Student: A phenylalanine on one of the target's strands stands out at this site, with the starting minibinder's helix and strand both resting on it. The target is an N-acetyltransferase domain-containing protein: MRISIHRATAAAVDRIAPLFDAKAFLSDRLSKDESVLYFAVDDSTADAVGFVQLFPSFSSVTTERLWILNDLYVAPAARRQGVAKLLMNQARDFAQADGAKGLSLETDHDNFHGQALYESLGYGKSSAYHYFLSIPKKAH

The binder starts as: SAVRYEELSPEQQRLVRIGEQLIEMLAPRLERRNPPVERVVLPIGDLELVFEKRDGRWRLVAIAPVQ

Computed backbone of the complex, before any changes:
Amino acid sequence: MRISIHRATAAAVDRIAPLFDAKAFLSDRLSKDESVLYFAVDDSTADAVGFVQLFPSFSSVTTERLWILNDLYVAPAARRQGVAKLLMNQARDFAQADGAKGLSLETDHDNFHGQALYESLGYGKSSAYHYFLSIPKKAH
Amino acid sequence: SAVRYEELSPEQQRLVRIGEQLIEMLAPRLERRNPPVERVVLPIGDLELVFEKRDGRWRLVAIAPVQ
Repeated sequence: MRISIHRATAAAVDRIAPLFDAKAFLSDRLSKDESVLYFAVDDSTADAVGFVQLFPSFSSVTTERLWILNDLYVAPAARRQGVAKLLMNQARDFAQADGAKGLSLETDHDNFHGQALYESLGYGKSSAYHYFLSIPKKAH
Repeated sequence: SAVRYEELSPEQQRLVRIGEQLIEMLAPRLERRNPPVERVVLPIGDLELVFEKRDGRWRLVAIAPVQ
């Protein structure tokens, strides 16, 4: 299997404003270069077989750019063929070219395959706890 | 301006197919958002593809080539 990695980017475009919903999250972020999406193609089939999506962040201490590796997906038929590594390497190369301080991600405690991959690529586990407060939505 | 699929070059038609595959892979994540995302503009190559979730399915509703 031969894999090529591509970026889904907003080129300079004349967007059709009546078709855009102000609530369209993915559209708005990609249009404004607020998020980055890379996708993997199996060159032999021309099929998309995976993607990685990054969101921007900042270090409040140093005001340096950070990127959050938010989503990484490889289609079942393409797994165990190095596709995830290719996608993550592209994300790293992007962050480096962008001059970012680094990349961060979150993963489940029991995602042993993912953890092994991330550590093999130089990611270190954080010693910090992450706390989340859910804010209920109220009608009215 | 929007164009029809049949007006696209073969390479552009390939980009549309890839875009449809990407939306299918993204769909569970989009649908889990709060509020759920039901409309996406996907810039890919020299195209912008507009997808909308209609009747429980994601549909390509517009293609706009980059000039």

Tutor: Every structure here, and every gain, loss or tie, is a computed estimate rather than a measurement.

Student: How do the binder swaps alanine 2 to serine, leucine 42 to aspartate and glutamate 48 to isoleucine affect binding?

Tutor: Negatively, the prediction says, with no reliable pose. Glu48 loses its salt bridge to target Arg15, and a charge replaces Leu42 beside target Ala8 and Leu37. Either could hurt.

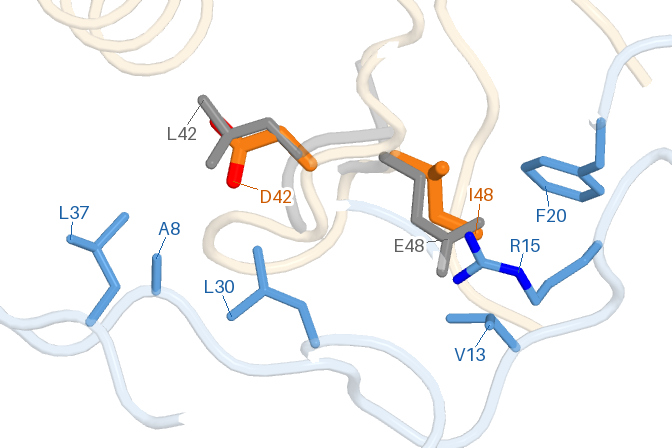
Glutamate 48 to isoleucine and leucine 42 to aspartate, overlaid on the parent pose near target Arg15 and Leu37, with old side chains gray, new ones orange and target residues blue. These views use one predicted model apiece and draw its polar contacts as dashes; the text counts only contacts that most of the models share.

Student: Do arginine 14 to tryptophan and glutamate 38 to glutamine improve affinity?

Tutor: Yes, predicted affinity improves, making this the parent. Arg14 lay against target Ala46. In a shifted pose, Trp14 hydrogen-bonds to that residue's backbone and covers target Val41. Its ring may suit this nonpolar patch, though Gln38, without steady contacts, could also contribute.

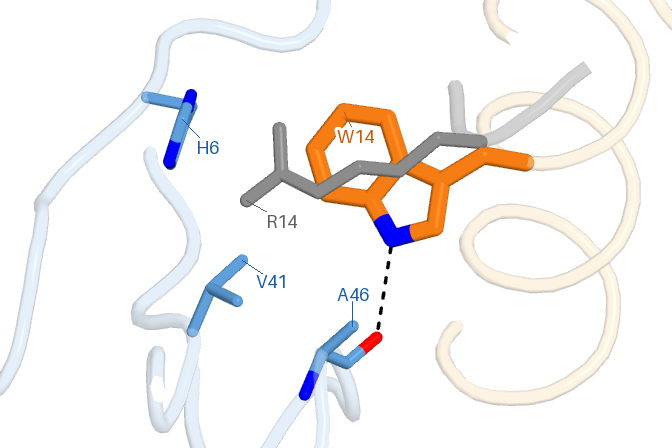
Arginine 14 to tryptophan, near target Val41 and Ala46.

Student: Is valine 37 to proline beneficial, detrimental or neutral?

Tutor: Neutral, as modelled, so the parent stays. Neither loop residue holds the target. Elsewhere, binder Val50 gains a contact while Arg17 loses its polar bonds.

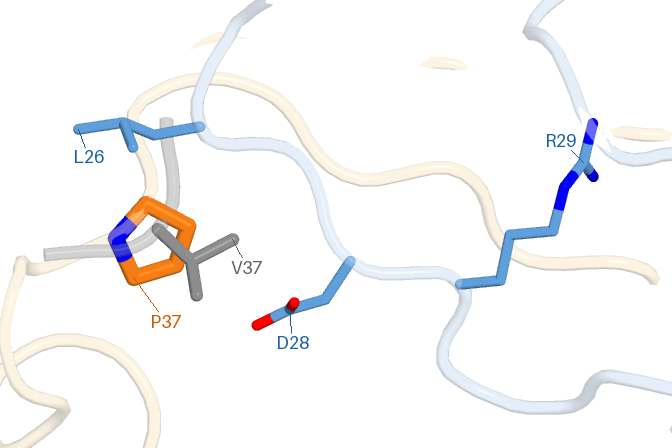
Valine 37 to proline, near target Leu26 and Asp28.

Student: Do glutamine 21 to methionine, valine 37 to leucine and valine 40 to alanine weaken the interaction?

Tutor: Yes, sharply in the prediction, leaving no dependable pose. Gln21 hydrogen-bonded to target Asp47 and the Ala48 backbone, which methionine cannot imitate. Shrinking Val40, which touched target Leu30, may also cost.

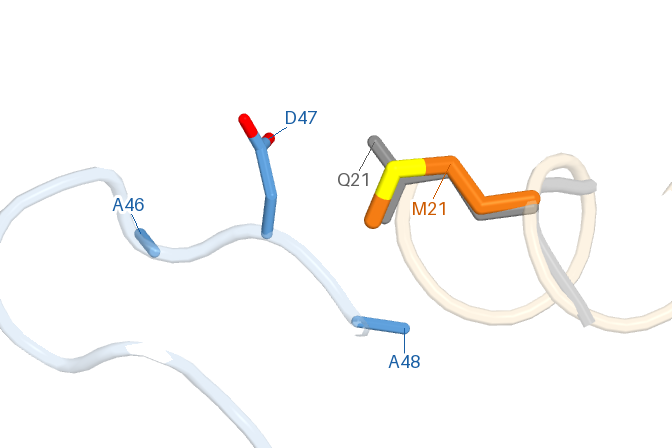
Glutamine 21 to methionine, overlaid on the parent pose near target Asp47 and Ala48.

Student: What about glutamine 21 to valine with glutamate 48 to aspartate?

Tutor: Strongly negative, most likely, and the pose is uncertain. Valine cannot make Gln21's hydrogen bonds, and the shorter aspartate may not reach target Arg15.

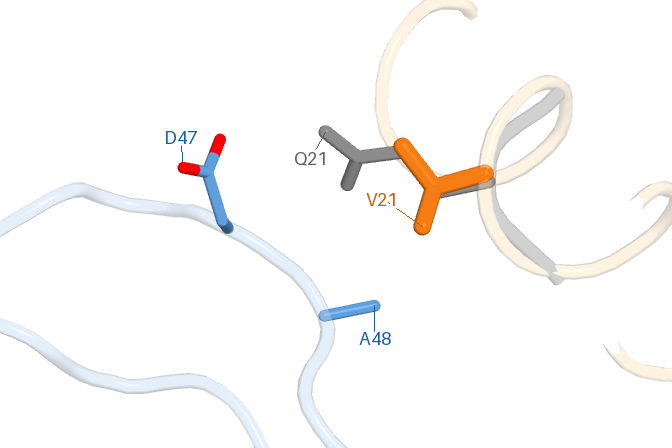
Glutamine 21 to valine, overlaid on the parent pose near target Asp47 and Ala48.

Student: Does glutamine 21 to tryptophan, with arginine 39 to serine, raise affinity?

Tutor: No, predicted affinity drops steeply, without a trustworthy pose. Arg39 only grazed target Asp28, so I suspect the bulky ring replacing Gln21's amide, although no round changes Gln21 alone.

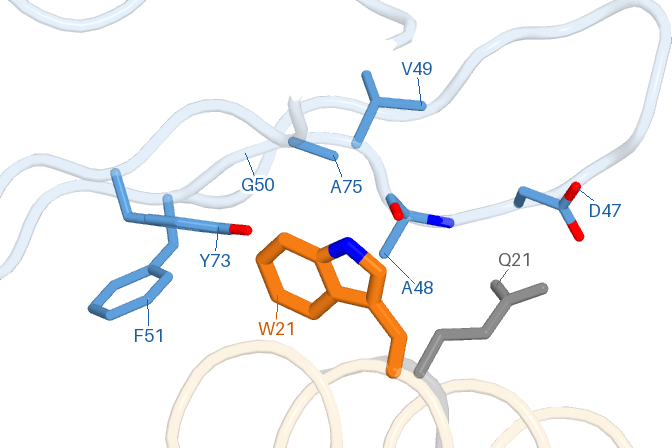
Glutamine 21 to tryptophan, near target Asp47, Ala48 and Phe51.

Student: How would you label leucine 26 to methionine, valine 37 to proline and lysine 53 to arginine?

Tutor: Beneficial, by prediction, and all three carry forward. Flexible Met26 keeps target Phe51 and trades Leu30 for Leu37, while binder Gly45 gains a backbone hydrogen bond to target Ala8. Proline alone was neutral and Arg53 has no steady partner, so methionine is a plausible but unproven cause.

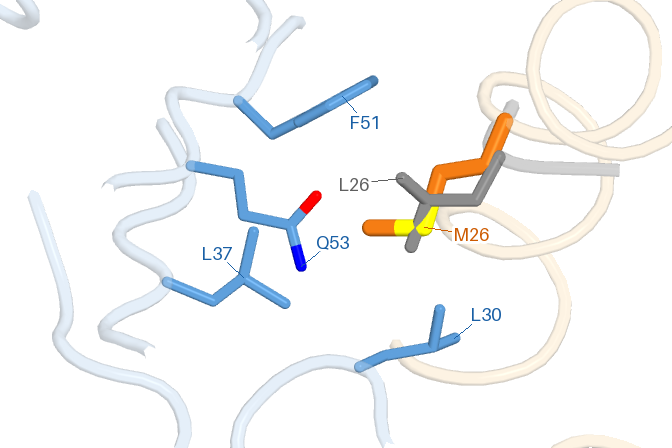
Leucine 26 to methionine, near target Leu30, Leu37 and Phe51.

Student: Do methionine 26 to alanine and valine 40 to leucine loosen the complex?

Tutor: Yes, the modelled interaction weakens greatly. Ala26 still touches target Phe51 but loses Leu37, position 40 moves from target Leu30 to the charged Asp28, and Gly45's bond disappears. Poorer nonpolar packing may explain it.

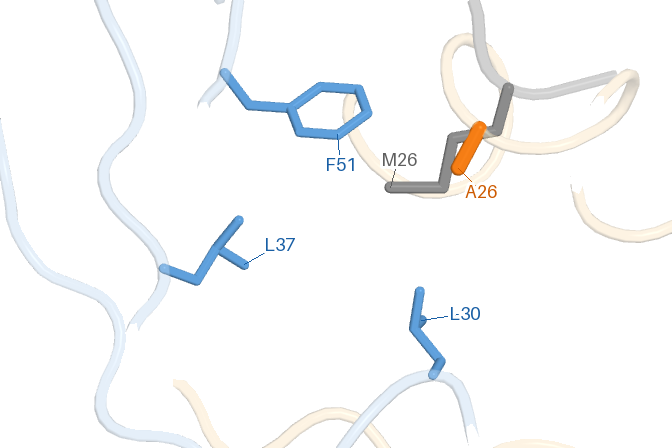
Methionine 26 to alanine, near target Leu37 and Phe51.

Student: What is the impact of arginine 17 to isoleucine, isoleucine 18 to phenylalanine and arginine 29 to tyrosine?

Tutor: Very negative, most likely, with no credible pose. The arginines formed salt bridges with target Asp47 and Asp71, which neither replacement can do. Phenylalanine may also crowd target Phe39, where Ile18 sat.

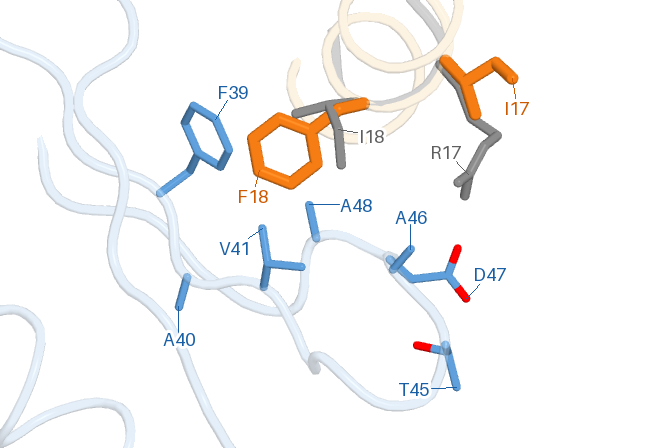
Isoleucine 18 to phenylalanine and arginine 17 to isoleucine, overlaid on the parent pose near target Phe39 and Asp47.

Student: Does glutamate 48 to arginine improve affinity?

Tutor: Yes, computed affinity rises, giving a new parent. In these poses neither residue steadily touches the target, so no direct contact explains it. The binder shifts, losing Gly45's bond, but Pro35 and Pro37 settle on target Asp14 and Ala12, and Gln38 pairs backbones with target Val13.

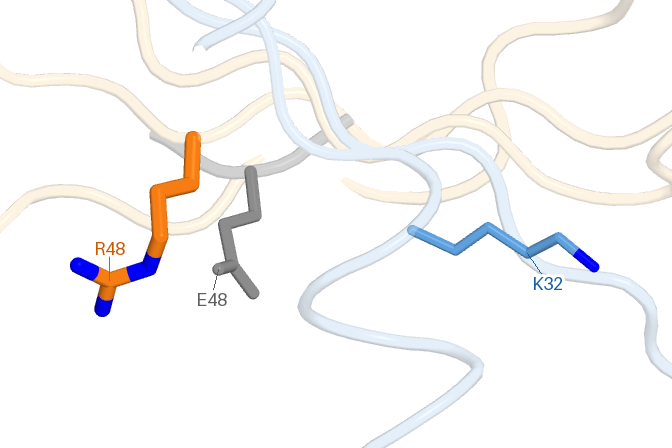
Glutamate 48 to arginine, near target Lys32.

Student: Which label fits alanine 2 to glutamate?

Tutor: Detrimental, as predicted. Neither residue contacts the target, yet the pose moves and those new contacts of Pro35, Pro37 and Gln38 vanish. Why is unclear.

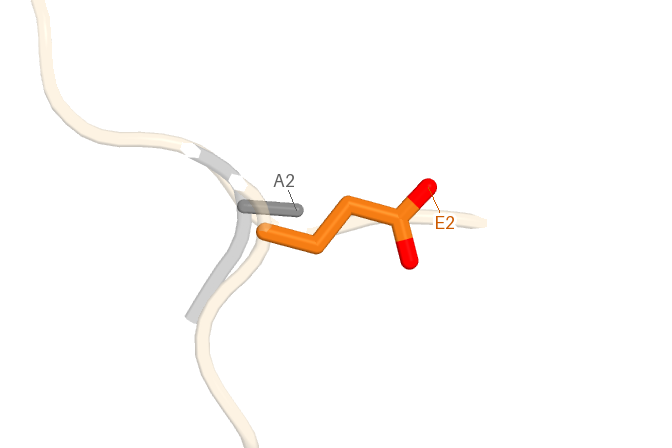
Alanine 2 to glutamate, with no target residue close enough to draw.

Student: Does leucine 42 to lysine weaken the interaction?

Tutor: Yes, it is expected to. Leu42 rested on target Ala10, whereas lysine finds no partner, and the same three contacts go as the pose shifts. This position seems to prefer a nonpolar side chain.

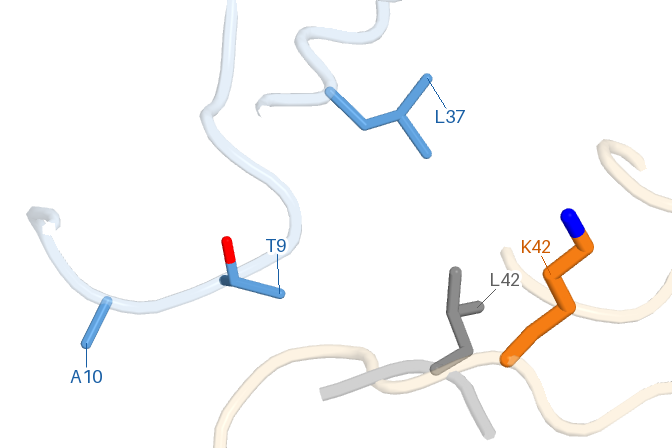
Leucine 42 to lysine, near target Ala10 and Leu37.

Student: How do isoleucine 18 to leucine and leucine 22 to isoleucine affect binding?

Tutor: Very badly, most likely, and no convincing pose emerges. Both original residues lay against target Phe39. The swaps only move side-chain branches, suggesting that shape matters here as well as hydrophobicity.

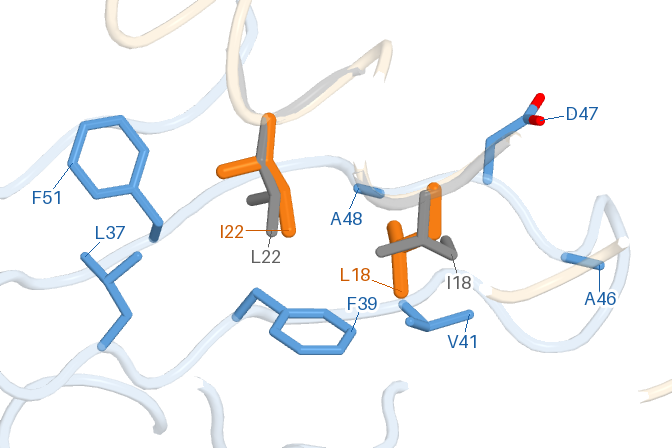
Isoleucine 18 to leucine and leucine 22 to isoleucine, overlaid on the parent pose around target Phe39.

Student: Is affinity higher with proline 43 to arginine?

Tutor: Yes, in the prediction, and this becomes the parent. Arg43 keeps proline's backbone hydrogen bond to target Thr9 and adds a salt bridge to target Glu34. Binder Arg39 also gains packing on target Val13.

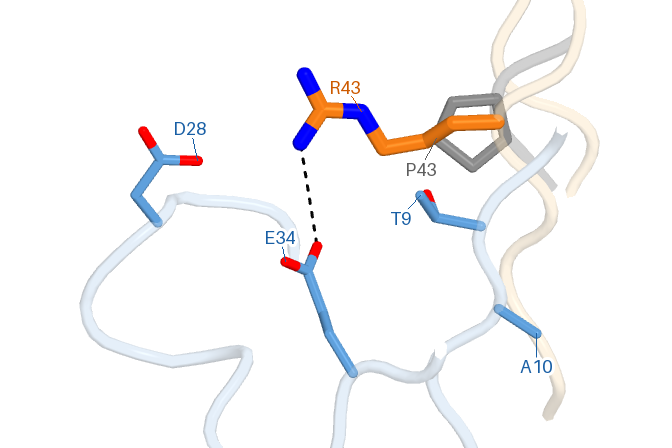
Proline 43 to arginine, near target Thr9 and Glu34.

Student: Is leucine 22 to phenylalanine helpful, harmful or neutral?

Tutor: Very harmful, as computed. The ring leaves target Phe39 for Leu37 and Phe51, while binder Arg39 and Leu42 lose packing. It is probably too large for leucine's place.

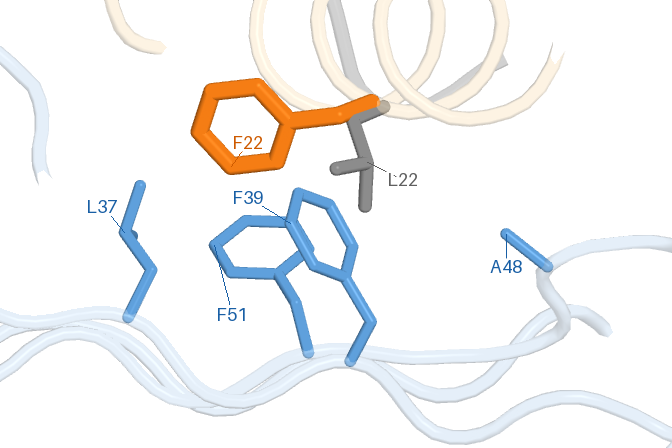
Leucine 22 to phenylalanine, near target Leu37, Phe39 and Phe51.

Student: Does leucine 22 to phenylalanine weaken binding when joined by arginine 39 to lysine and isoleucine 44 to methionine?

Tutor: Yes, predicted binding is again far weaker. Phe22 strays as before. Lys39 keeps the backbone pairing with target Val13 but lacks arginine's packing there and its hydrogen bond to target Ala17. Met44 keeps target Phe39 but loses Ala8. Since Phe22 alone does heavy damage, their share is uncertain.

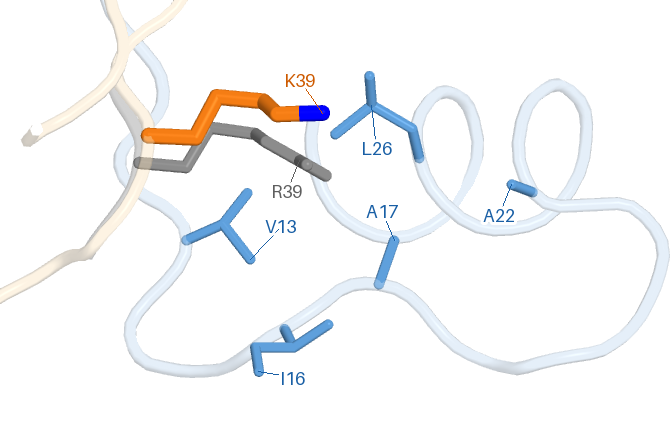
Arginine 39 to lysine, near target Val13 and Ala17.

Student: What is the effect of arginine 43 to glutamine?

Tutor: Negligible, most likely, so the parent stays. The backbone bond to target Thr9 survives while the Glu34 salt bridge goes. That bridge therefore seems dispensable, and arginine's earlier gain may owe more to replacing proline in a strand.

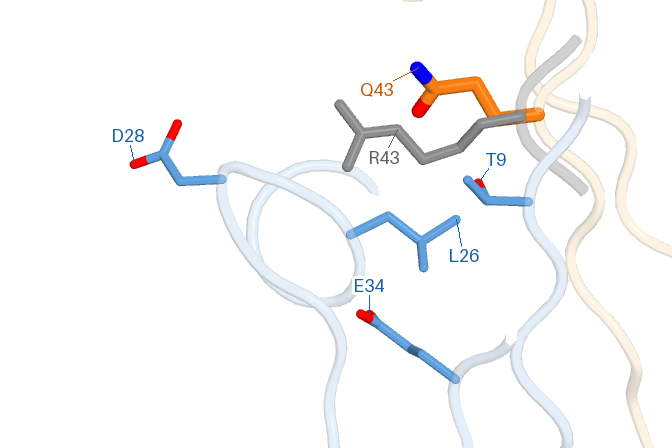
Arginine 43 to glutamine, near target Thr9 and Glu34.

Student: Which design is best overall?

Tutor: The one from the proline 43 to arginine round, predicted to bind far better than the start, with a confidently modelled interface: SAVRYEELSPEQQWLVRIGEQLIEMMAPRLERRNPPPQRVVLRIGDLRLVFERRDGRWRLVAIAPVQ

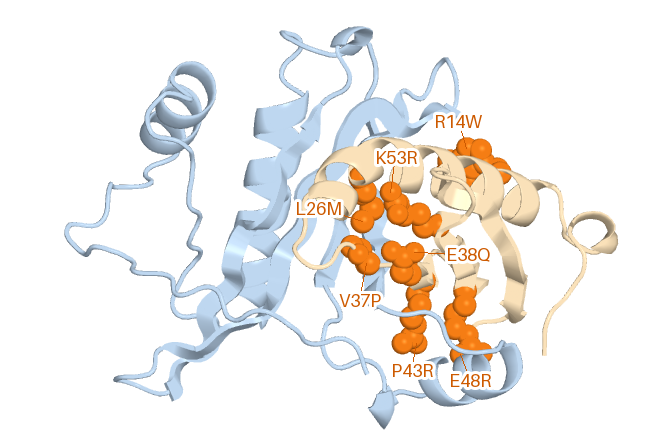
The final complex, target pale blue and binder pale orange, with side chains that differ from the start as orange spheres.

Student: What does this target want from a binder?

Tutor: The predictions favor a closely fitted nonpolar core: binder Ile18, Leu22 and Ile44 on target Phe39, Met25 and Met26 on target Phe51, and Trp14 on target Val41. Around it, they favor Gln21's amide bonding to target Asp47 and Ala48, and Arg17 and Arg29 facing target Asp47 and Asp71.

They also favor a binder strand pairing its backbone with target Thr9, Ala11 and Val13, with nonpolar Leu42 and either arginine or glutamine at 43. Arg48 helps indirectly. They disfavor extra bulk at 22, charge at 42 and glutamate at 2. On evidence from combined swaps only, they also disfavor replacing Gln21 or the helix's two bridging arginines, reshaping Ile18 and shrinking Met26.